# Side-chain replacements in a minibinder against an RNase H type-1 domain-containing protein

Target, an RNase H type-1 domain-containing protein from Brassiceae, or possibly one domain of it: MIVGSSYSITICRKPFALLAMARRDSPPNFAQDSCTIEFDGASRGNPGRAGAGAVLRAPDNTVLFRSREGLGSATNNVAEYRALNLGLETALNNGFRNVRVQGDSQLVCKQQVQGEWRTHHPKMAELCGQAQGLMSQFDSCDIQHVPREFNSEADAQASRATNLAQGESQYDNAGRGYGRRGY

Starting minibinder, 67 residues: NEKEKKEEIEFFKGMYKGLEKSLNLFKELLKQFPPGSEESKEILKLYNKVLKNAQKALEKIEELKKQ

In silico complex, binder last:
């Protein structure tokens, strides 16, 4: 385990993720509990070497957090769905209660907004259920499709993540005063 | 048709399986806090929100099976 920074190669953040709920008992501060999540998946082939990326921004568009995860071999759609869930997990882990989710994935946005997409891919249905489980944990969660040019930083995280081992995740805390102290 | 119905059933089974992962995480987290604590109350509130969605998926599966 790497110590001394806000990122880790392991999944040692599982208890830390759920500790975000306990942080709700801390004295209030003036940081906002709202953010925008940008997500994107990348793969080198379909299927191919894949990665998930997410970026969290404050309401003034300041980048607060960057997350990325290596997926091994996956399709584009699996990578994009995992990236949605990565962004939602990152927001929950950092105490955000109100999120706006943005991505350029027609499939993900359609399924989460309309609930009408059918698939015979069990992995996709499972990721969709995980997304709904995560989304229900926010006070508000809204999903919005955006054109690709407005999703470039999440795309960069996903592209970098294709070089990570399957299950390897990385996380940067770039922001301050928006709800979380560094640990 | 029967093919579309089978596909829709498999979709909701997958969705339930994904929701179940969240439910299991909340069950494990509850073990780490005293019953009646503020942490336990908050975790139970979130558990019940996710449980409601999981029950909707199961109900949809049963609805589809009745034809």
């Amino acid at each position: 385990m790497i110590v001394g920074s806000s990122y880790s190669i392991t999944i040692c953040r599982k208890p830390f993720a759920l500790l975000a709920m306990a942080r709700r008992d801390s004295p209030p501060n003036f940081a906002q509990d709202s953010c925008t999540i940008e997500f994107d998946g990348a793969s080198r082939g379909n299927p191919g070497r894949a990665g998930a990326g997410a970026v969290l921004r404050a309401p003034d568009n300041t980048v607060l957090f960057r997350s990325r995860e290596g997926l091994g071999s996956a399709t584009n759609n699996v990578a994009e769905y995992r990236a949605l869930n990565l962004g939602l997990e990152t927001a929950l882990n950092n105490g955000f209660r109100n999120v706006r989710v943005q991505g350029d994935s027609q499939l993900v946005c359609k399924q989460q907004v309309q609930g009408e997409w059918r698939t015979h891919h069990p992995k996709m249905a499972e990721l969709c259920g995980q997304a709904q489980g995560l989304m229900s944990q926010f006070d508000s969660c809204d999903i919005q499709h955006v054109p690709r040019e407005f999703n470039s930083e999440a795309d960069a995280q996903a592209s970098r993540a294709t070089n990570l081992a399957q299950g390897e995740s990385q996380y940067d805390n770039a922001g301050r005063g928006y709800g979380r102290r560094g640990y | 048709n029967e093919k579309e119905k089978k596909e829709e059933i498999e979709f909701f089974k997958g969705m339930y399986k994904g929701l179940e992962k969240s439910l299991n995480l909340f069950k494990e987290l509850l073990k780490q806090f005293p019953p009646g604590s503020e942490e336990s109350k908050e975790i139970l509130k979130l558990y019940n929100k996710v449980l409601k969605n999981a029950q909707k998926a199961l109900e949809k599966i049963e609805e589809l099976k009745k034809q």

The site comprises a target helix that includes Ala125 to Gln137, the loop preceding it around Thr119, and another helical stretch bearing Leu18 and Met21. The binder presents two helices joined by a loop. On helix 1, Phe11 rests against target Thr119 and Ala125, and Lys21 forms a salt bridge with target Glu126. On helix 2, Ile43 meets target Met21, and Leu46 meets target Gln137.

All structures and binding effects described here are predicted by computation, not measured. Each mutant carries replacements in the incumbent, the best binder design up to that point.

## Helix 2, the connecting loop and their surroundings

The first mutant has glycine in place of Leu29, arginine in place of Glu42 and leucine in place of Asn53. It outperforms the starting design in silico and becomes the incumbent, carrying all three forward. Whereas Glu42 only grazes target Met21, Arg42 hydrogen-bonds to the backbone of target Ala22 and Arg24 and forms a salt bridge with target Asp25. Gly29 gives up packing against target Leu18, Leu53 remains marginal, and binder Met15 gains contact with target Cys128. The arginine is a plausible contributor, but its effect is not isolated.

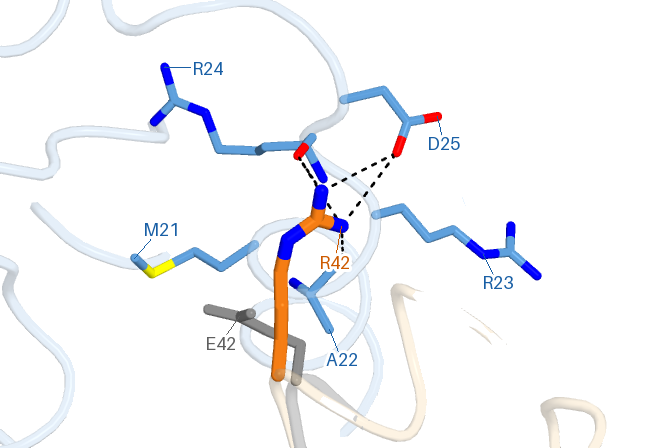
Arginine (new side chain, orange) in place of Glu42 (old side chain, gray), with target Met21 to Asp25 in blue. Dashes in these pictures mark polar contacts in a single prediction; the text goes by what most predictions agree on, which may be fewer bonds.

Lysine in place of Arg42 is computed to be unfavorable. Lysine still lies against target Ala22 and bonds to the backbone of target Arg24, but loses the hydrogen bond to the former and the salt bridge with target Asp25. Positive charge alone appears insufficient, perhaps because arginine's broad guanidinium group can engage more partners at once.

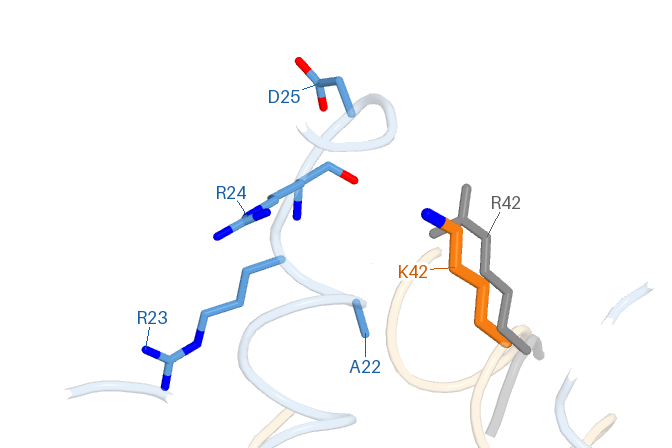
Lysine in place of Arg42, beside target Ala22, Arg23, Arg24 and Asp25.

A mutant combining arginine in place of Glu7, leucine in place of Phe12 and lysine in place of Arg42 underperforms in silico. In the incumbent, Glu7 contacts target Thr119 and Phe12 contacts target Trp117. The mutant cannot be placed reliably on the target, so its contacts are unknown. Lys42 is unfavorable alone, and the share of the other replacements is unresolved.

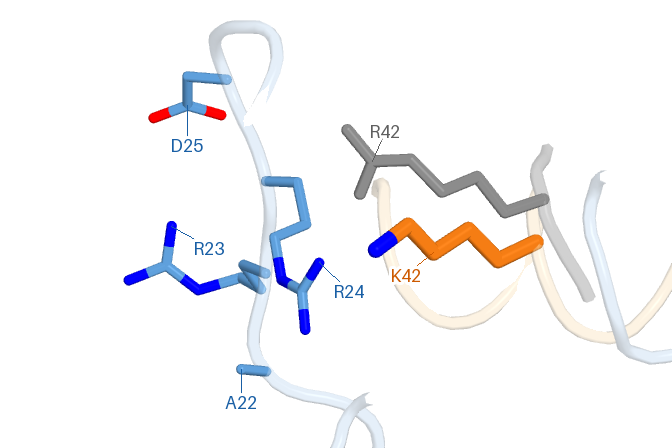
Lysine in place of Arg42 within the triple mutant, with target Ala22 to Asp25.

Tyrosine in place of Phe33, in the binder's loop, is computed to be about neutral, and the incumbent stays. The ring remains against target Arg23 and exchanges target Leu19 for Ala22, against which binder Arg42 no longer packs. The added hydroxyl seems to redistribute contacts without a net gain.

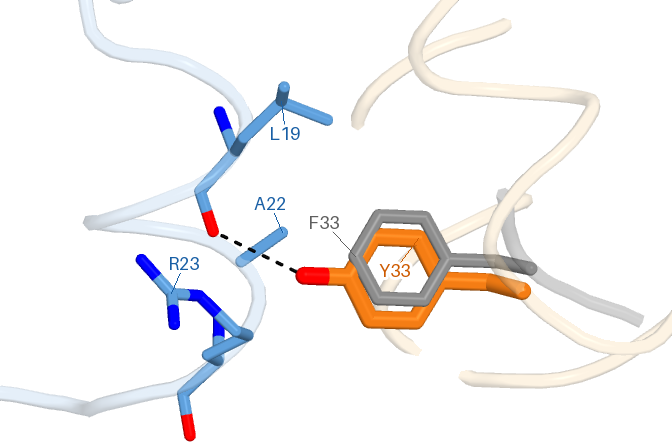
Tyrosine in place of Phe33, near target Leu19, Ala22 and Arg23.

With leucine in place of Lys49, the design underperforms by a wide margin in silico. Lys49, on helix 2, lies against target Ser136 and hydrogen-bonds to its backbone. A leucine side chain cannot donate that bond, which may explain the loss, although the mutant yields no dependable model of the complex.

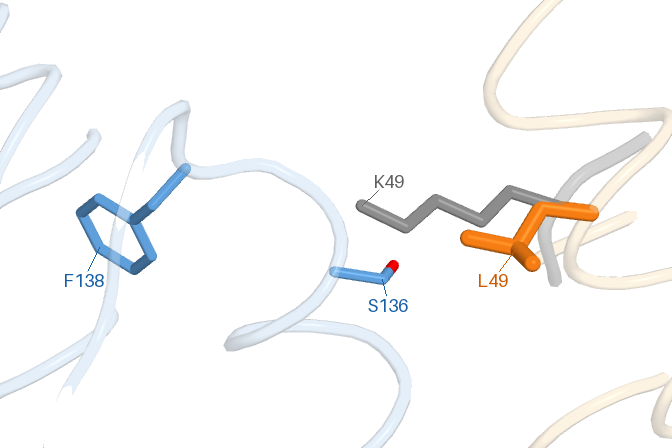
Leucine in place of Lys49, overlaid on the incumbent's pose, with target Ser136 and Phe138.

## The face of helix 1

Tyrosine in place of Phe11, together with leucine in place of Phe12, is computed to be unfavorable. Both phenylalanines contact target Trp117 in the incumbent. Tyr11 keeps target Ala125 but trades Trp117 and His120 for Thr119, while Leu12 makes no consistent contact. Binder Met15 also leaves target Trp117. A new salt bridge from binder Glu8 to target Arg118 apparently fails to offset the lost packing around the tryptophan, though neither replacement can be blamed individually.

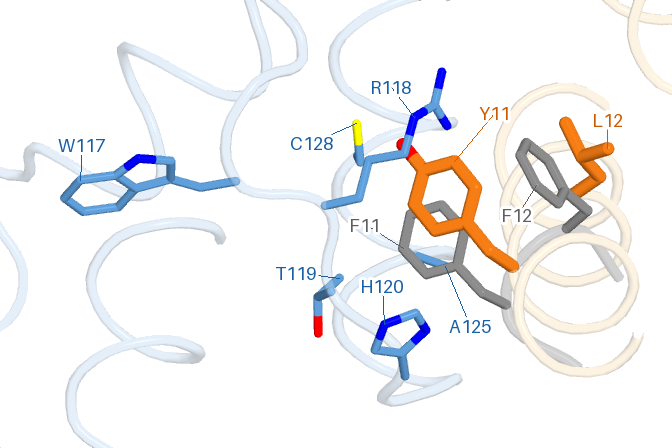
Tyrosine in place of Phe11 and leucine in place of Phe12, with target Trp117 to His120, Ala125 and Cys128.

Another mutant carries tryptophan in place of Leu25, asparagine in place of Arg42 and glutamine in place of Val50. It underperforms severely in silico, and no trustworthy bound arrangement emerges. In the incumbent, Leu25 sits against target Pro15 and Leu18, and Val50 skims target Gly133 and Ser136. Added bulk at either position could interfere, and asparagine lacks the reach and charge of Arg42, but these possibilities cannot be separated.

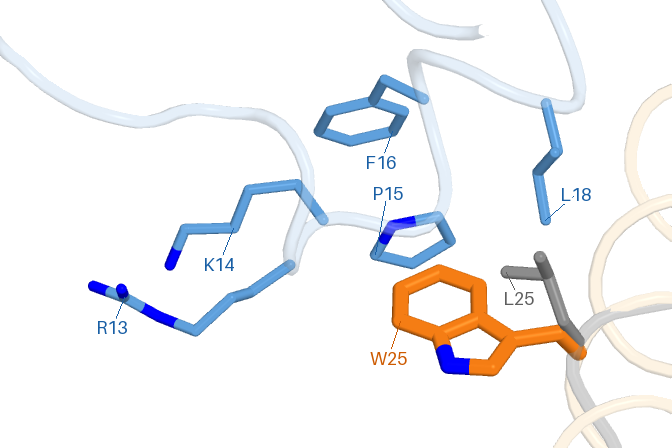
Tryptophan in place of Leu25, superimposed on the incumbent's pose, with target Arg13 to Phe16 and Leu18.

Leucine in place of Lys17 is computed to be strongly unfavorable. Lys17 lies against target Glu126, whereas the mutant's position on the target is uncertain. Leucine preserves aliphatic character but removes the charge, suggesting that a long, positive side chain suits this acidic neighbor even without a modelled salt bridge.

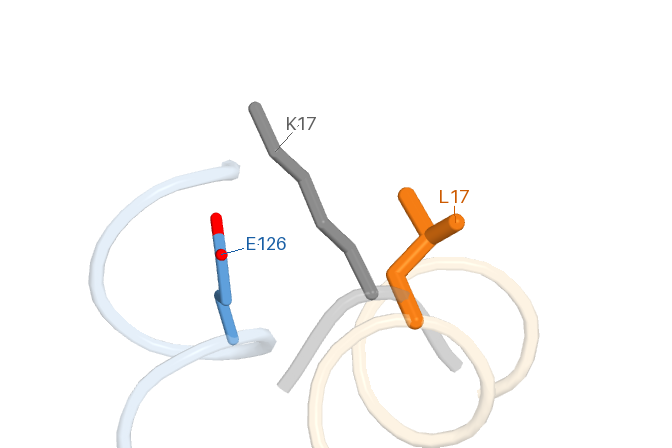
Leucine in place of Lys17, next to target Glu126.

Pairing alanine in place of Glu4 with glutamate in place of Met15 gives a mutant that greatly underperforms in silico. No reliable complex is predicted. Glu4 has no persistent partner in the incumbent, while Met15 nestles against target Trp117, Cys128 and Gly129. The cost of burying a carboxylate on that largely nonpolar surface is the likelier cause, although it is not tested alone.

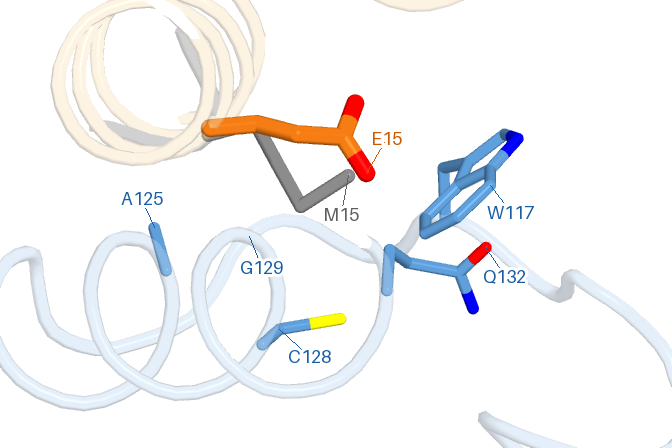
Glutamate in place of Met15, laid over the incumbent's pose, with target Trp117, Ala125, Cys128, Gly129 and Gln132.

The combination of tyrosine in place of Glu8, asparagine in place of Gly18 and tyrosine in place of Phe33 is computed to be highly unfavorable. Its binding mode is unresolved. Tyr33 is about neutral alone, and Glu8 has no stable contact in the incumbent. Suspicion therefore falls on position 18, where glycine lightly brushes target Glu126, Gly129 and Gln130 and a side chain may not fit.

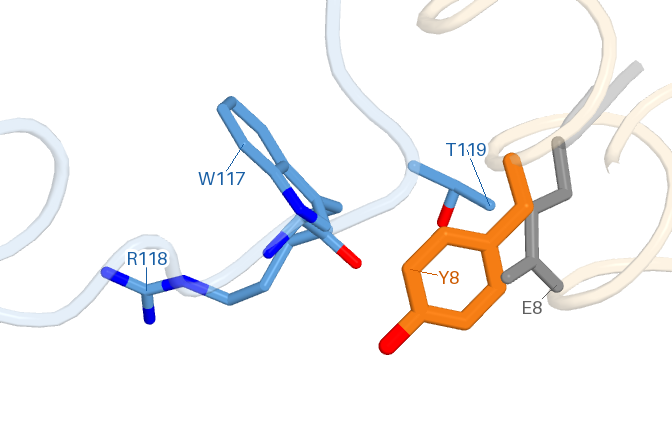
Tyrosine in place of Glu8, overlaid on the incumbent's pose, with target Trp117, Arg118 and Thr119.

Arginine in place of Gly18, as a single replacement, underperforms drastically in silico. The light contacts of glycine give way to a complex that cannot be modelled with confidence. Both mutants at this position fit the inference that glycine lets helix 1 approach the target helix closely. A residue with little contact can matter for the space it leaves.

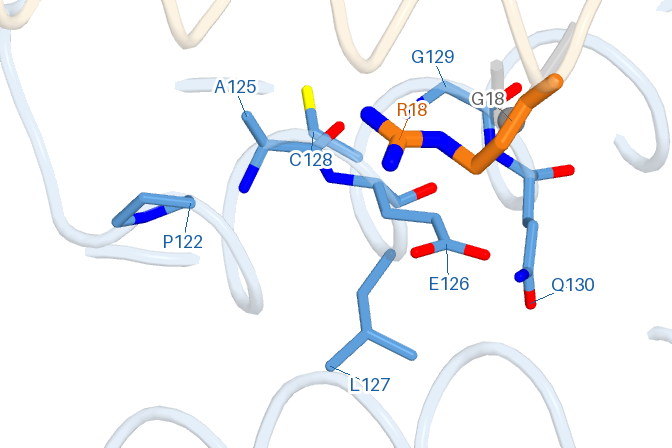
Arginine in place of Gly18, superimposed on the incumbent's pose, with target Pro122 and Ala125 to Gln130.

## Along the target helices and the Trp117 loop

Isoleucine in place of Val50 is computed to be unfavorable. Valine only just reaches target Gly133 and Ser136, whereas isoleucine settles against target Gly133. The contacts do not explain the loss, and closer packing evidently does not guarantee a better prediction.

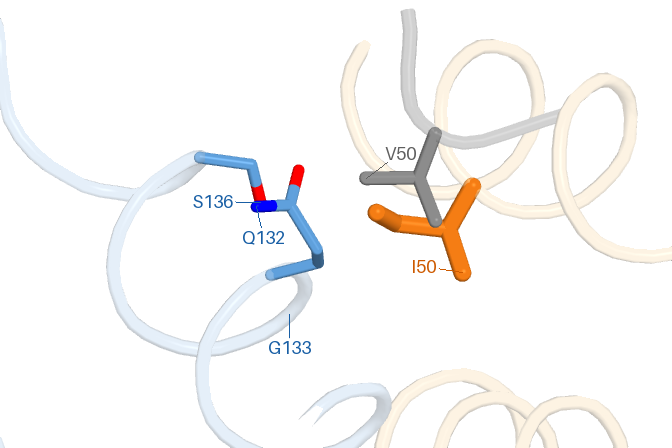
Isoleucine in place of Val50, facing target Gln132, Gly133 and Ser136.

With tryptophan in place of Phe11, the mutant outperforms the incumbent in silico and succeeds it. Trp11 retains target Trp117 and Ala125, relinquishes His120, and adds target Gln111, Thr119, Met124 and Cys128. The larger indole probably fills the junction of target loop and helix more completely. Unlike Tyr11 in the earlier double mutant, it also preserves contact with target Trp117.

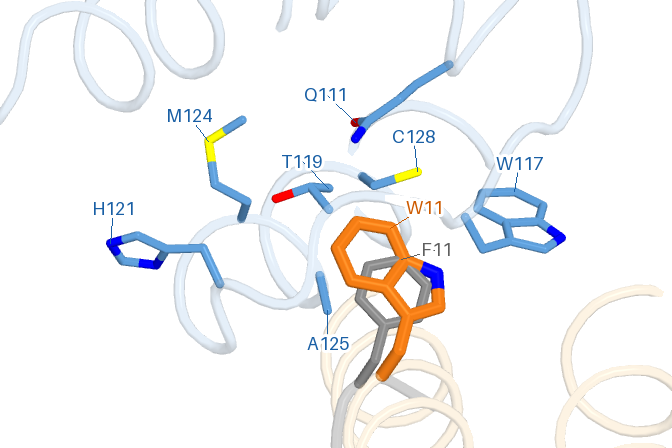
Tryptophan in place of Phe11, among target Gln111, Trp117, Thr119, His121, Met124, Ala125 and Cys128.

Lysine in place of Leu25 leaves the computed outcome essentially unchanged and is not retained. Contact shifts from target Lys14, Pro15 and Leu18 to target Phe16. Meanwhile, binder Arg42 loses its backbone hydrogen bond to target Ala22 and approaches the like-charged target Arg97. Position 25 seems to tolerate a flexible side chain, whose aliphatic stem may partly stand in for leucine.

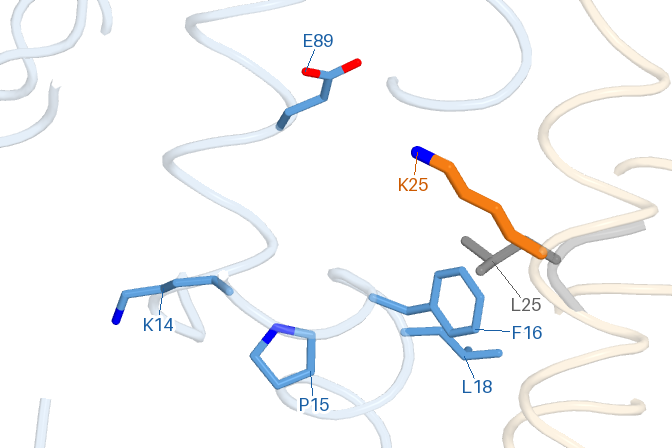
Lysine in place of Leu25, with target Lys14, Pro15, Phe16, Leu18 and Glu89.

Leucine in place of Met15 with serine in place of Leu46 is computed to be favorable, and both enter the incumbent. Met15 by this stage contacts target Cys128 and Gly129, whereas Leu15 contacts target Trp117 and Cys128. Position 46 exchanges packing against target Gln137 for contact with target Ser136 and a hydrogen bond to its backbone, which binder Lys49 ceases to make. The gain comes although binder Lys21 leaves target Gln130, and binder Arg42 loses its bond to target Ala22 and nears target Arg97. Either the nonpolar fit or the short polar link could be responsible.

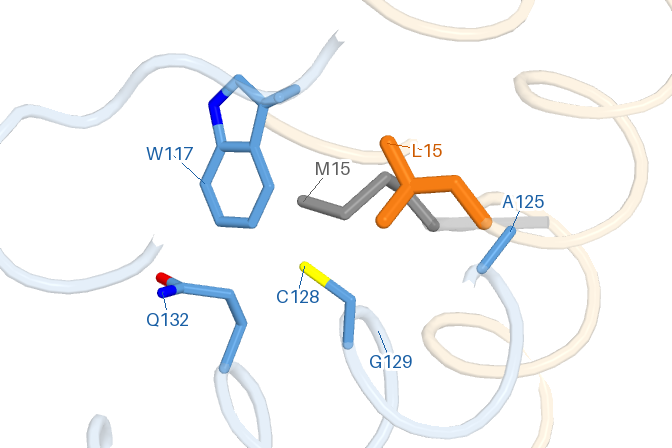
Leucine in place of Met15, with target Trp117, Ala125, Cys128, Gly129 and Gln132.

Tryptophan in place of Ser22, on helix 1, underperforms in silico. Serine makes only glancing contact with target Gly129, Gln130 and Gly133. Tryptophan spreads across target Ala17, Gln130, Gly133, Leu134 and Gln137 and hydrogen-bonds to the Gln130 backbone, while binder Trp11 regains target Gln111. These added contacts do not account for the result, though bulk between closely apposed helices may carry a cost.

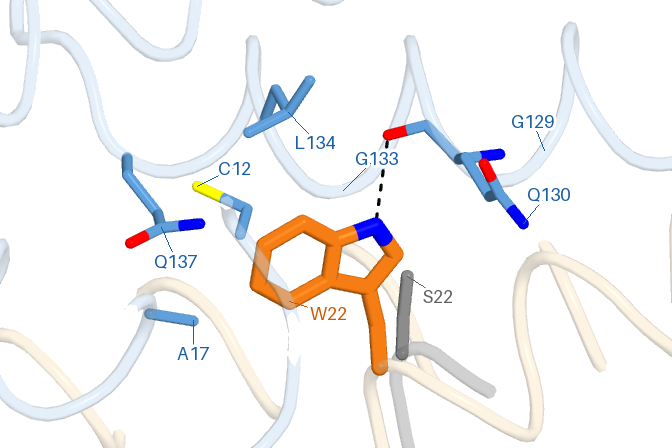
Tryptophan in place of Ser22, with target Cys12, Ala17, Gly129, Gln130, Gly133, Leu134 and Gln137.

## The interface as a whole

The best design overall: NEKEKKEEIEWFKGLYKGLEKSLNLFKEGLKQFPPGSEESKRILKSYNKVLKLAQKALEKIEELKKQ

It carries Trp11, Leu15, Gly29, Arg42, Ser46 and Leu53, far outperforms the starting design in silico, and has a confidently predicted interface. In this model, Trp11 contacts target Trp117, Arg118 and Ala125 and hydrogen-bonds to target Thr119, and binder Glu8 forms a salt bridge with target Arg118. Arg42 now pairs with target Asp139 while lying against target Arg97, so its precise partners are uncertain.

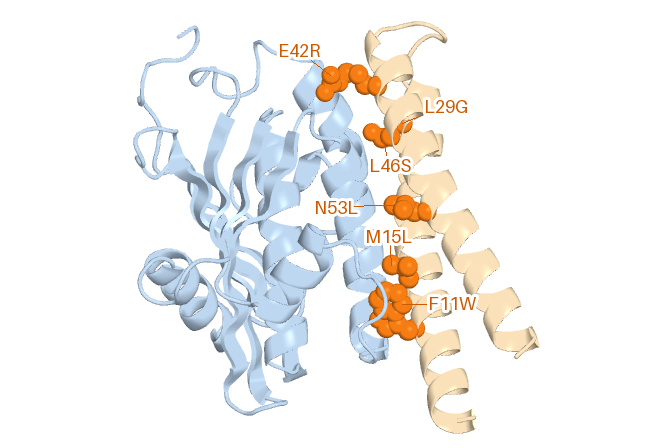
The whole final complex, with the target in pale blue, the binder in pale orange and side chains that differ from the start as orange spheres.

The predictions favor a binder that covers the target's Trp117 region with a large aromatic residue at position 11, preferably tryptophan, and a nonpolar residue at position 15. Along the target helix, they favor lysine at position 17 beside target Glu126, with which binder Lys21 keeps its salt bridge, and glycine at position 18. On helix 2, the favored designs offer a hydrogen-bond donor to the backbone of target Ser136, from Lys49 or Ser46, and have arginine rather than lysine at position 42.

The predictions disfavor enlarging binder Gly18, Ser22 or Val50, which face target Gly129 or Gly133, even where this adds contacts. They also disfavor leucine at binder positions 17 and 49 and, on the less direct evidence of combined replacements, a negative charge at position 15 or loss of the aromatic ring at position 12.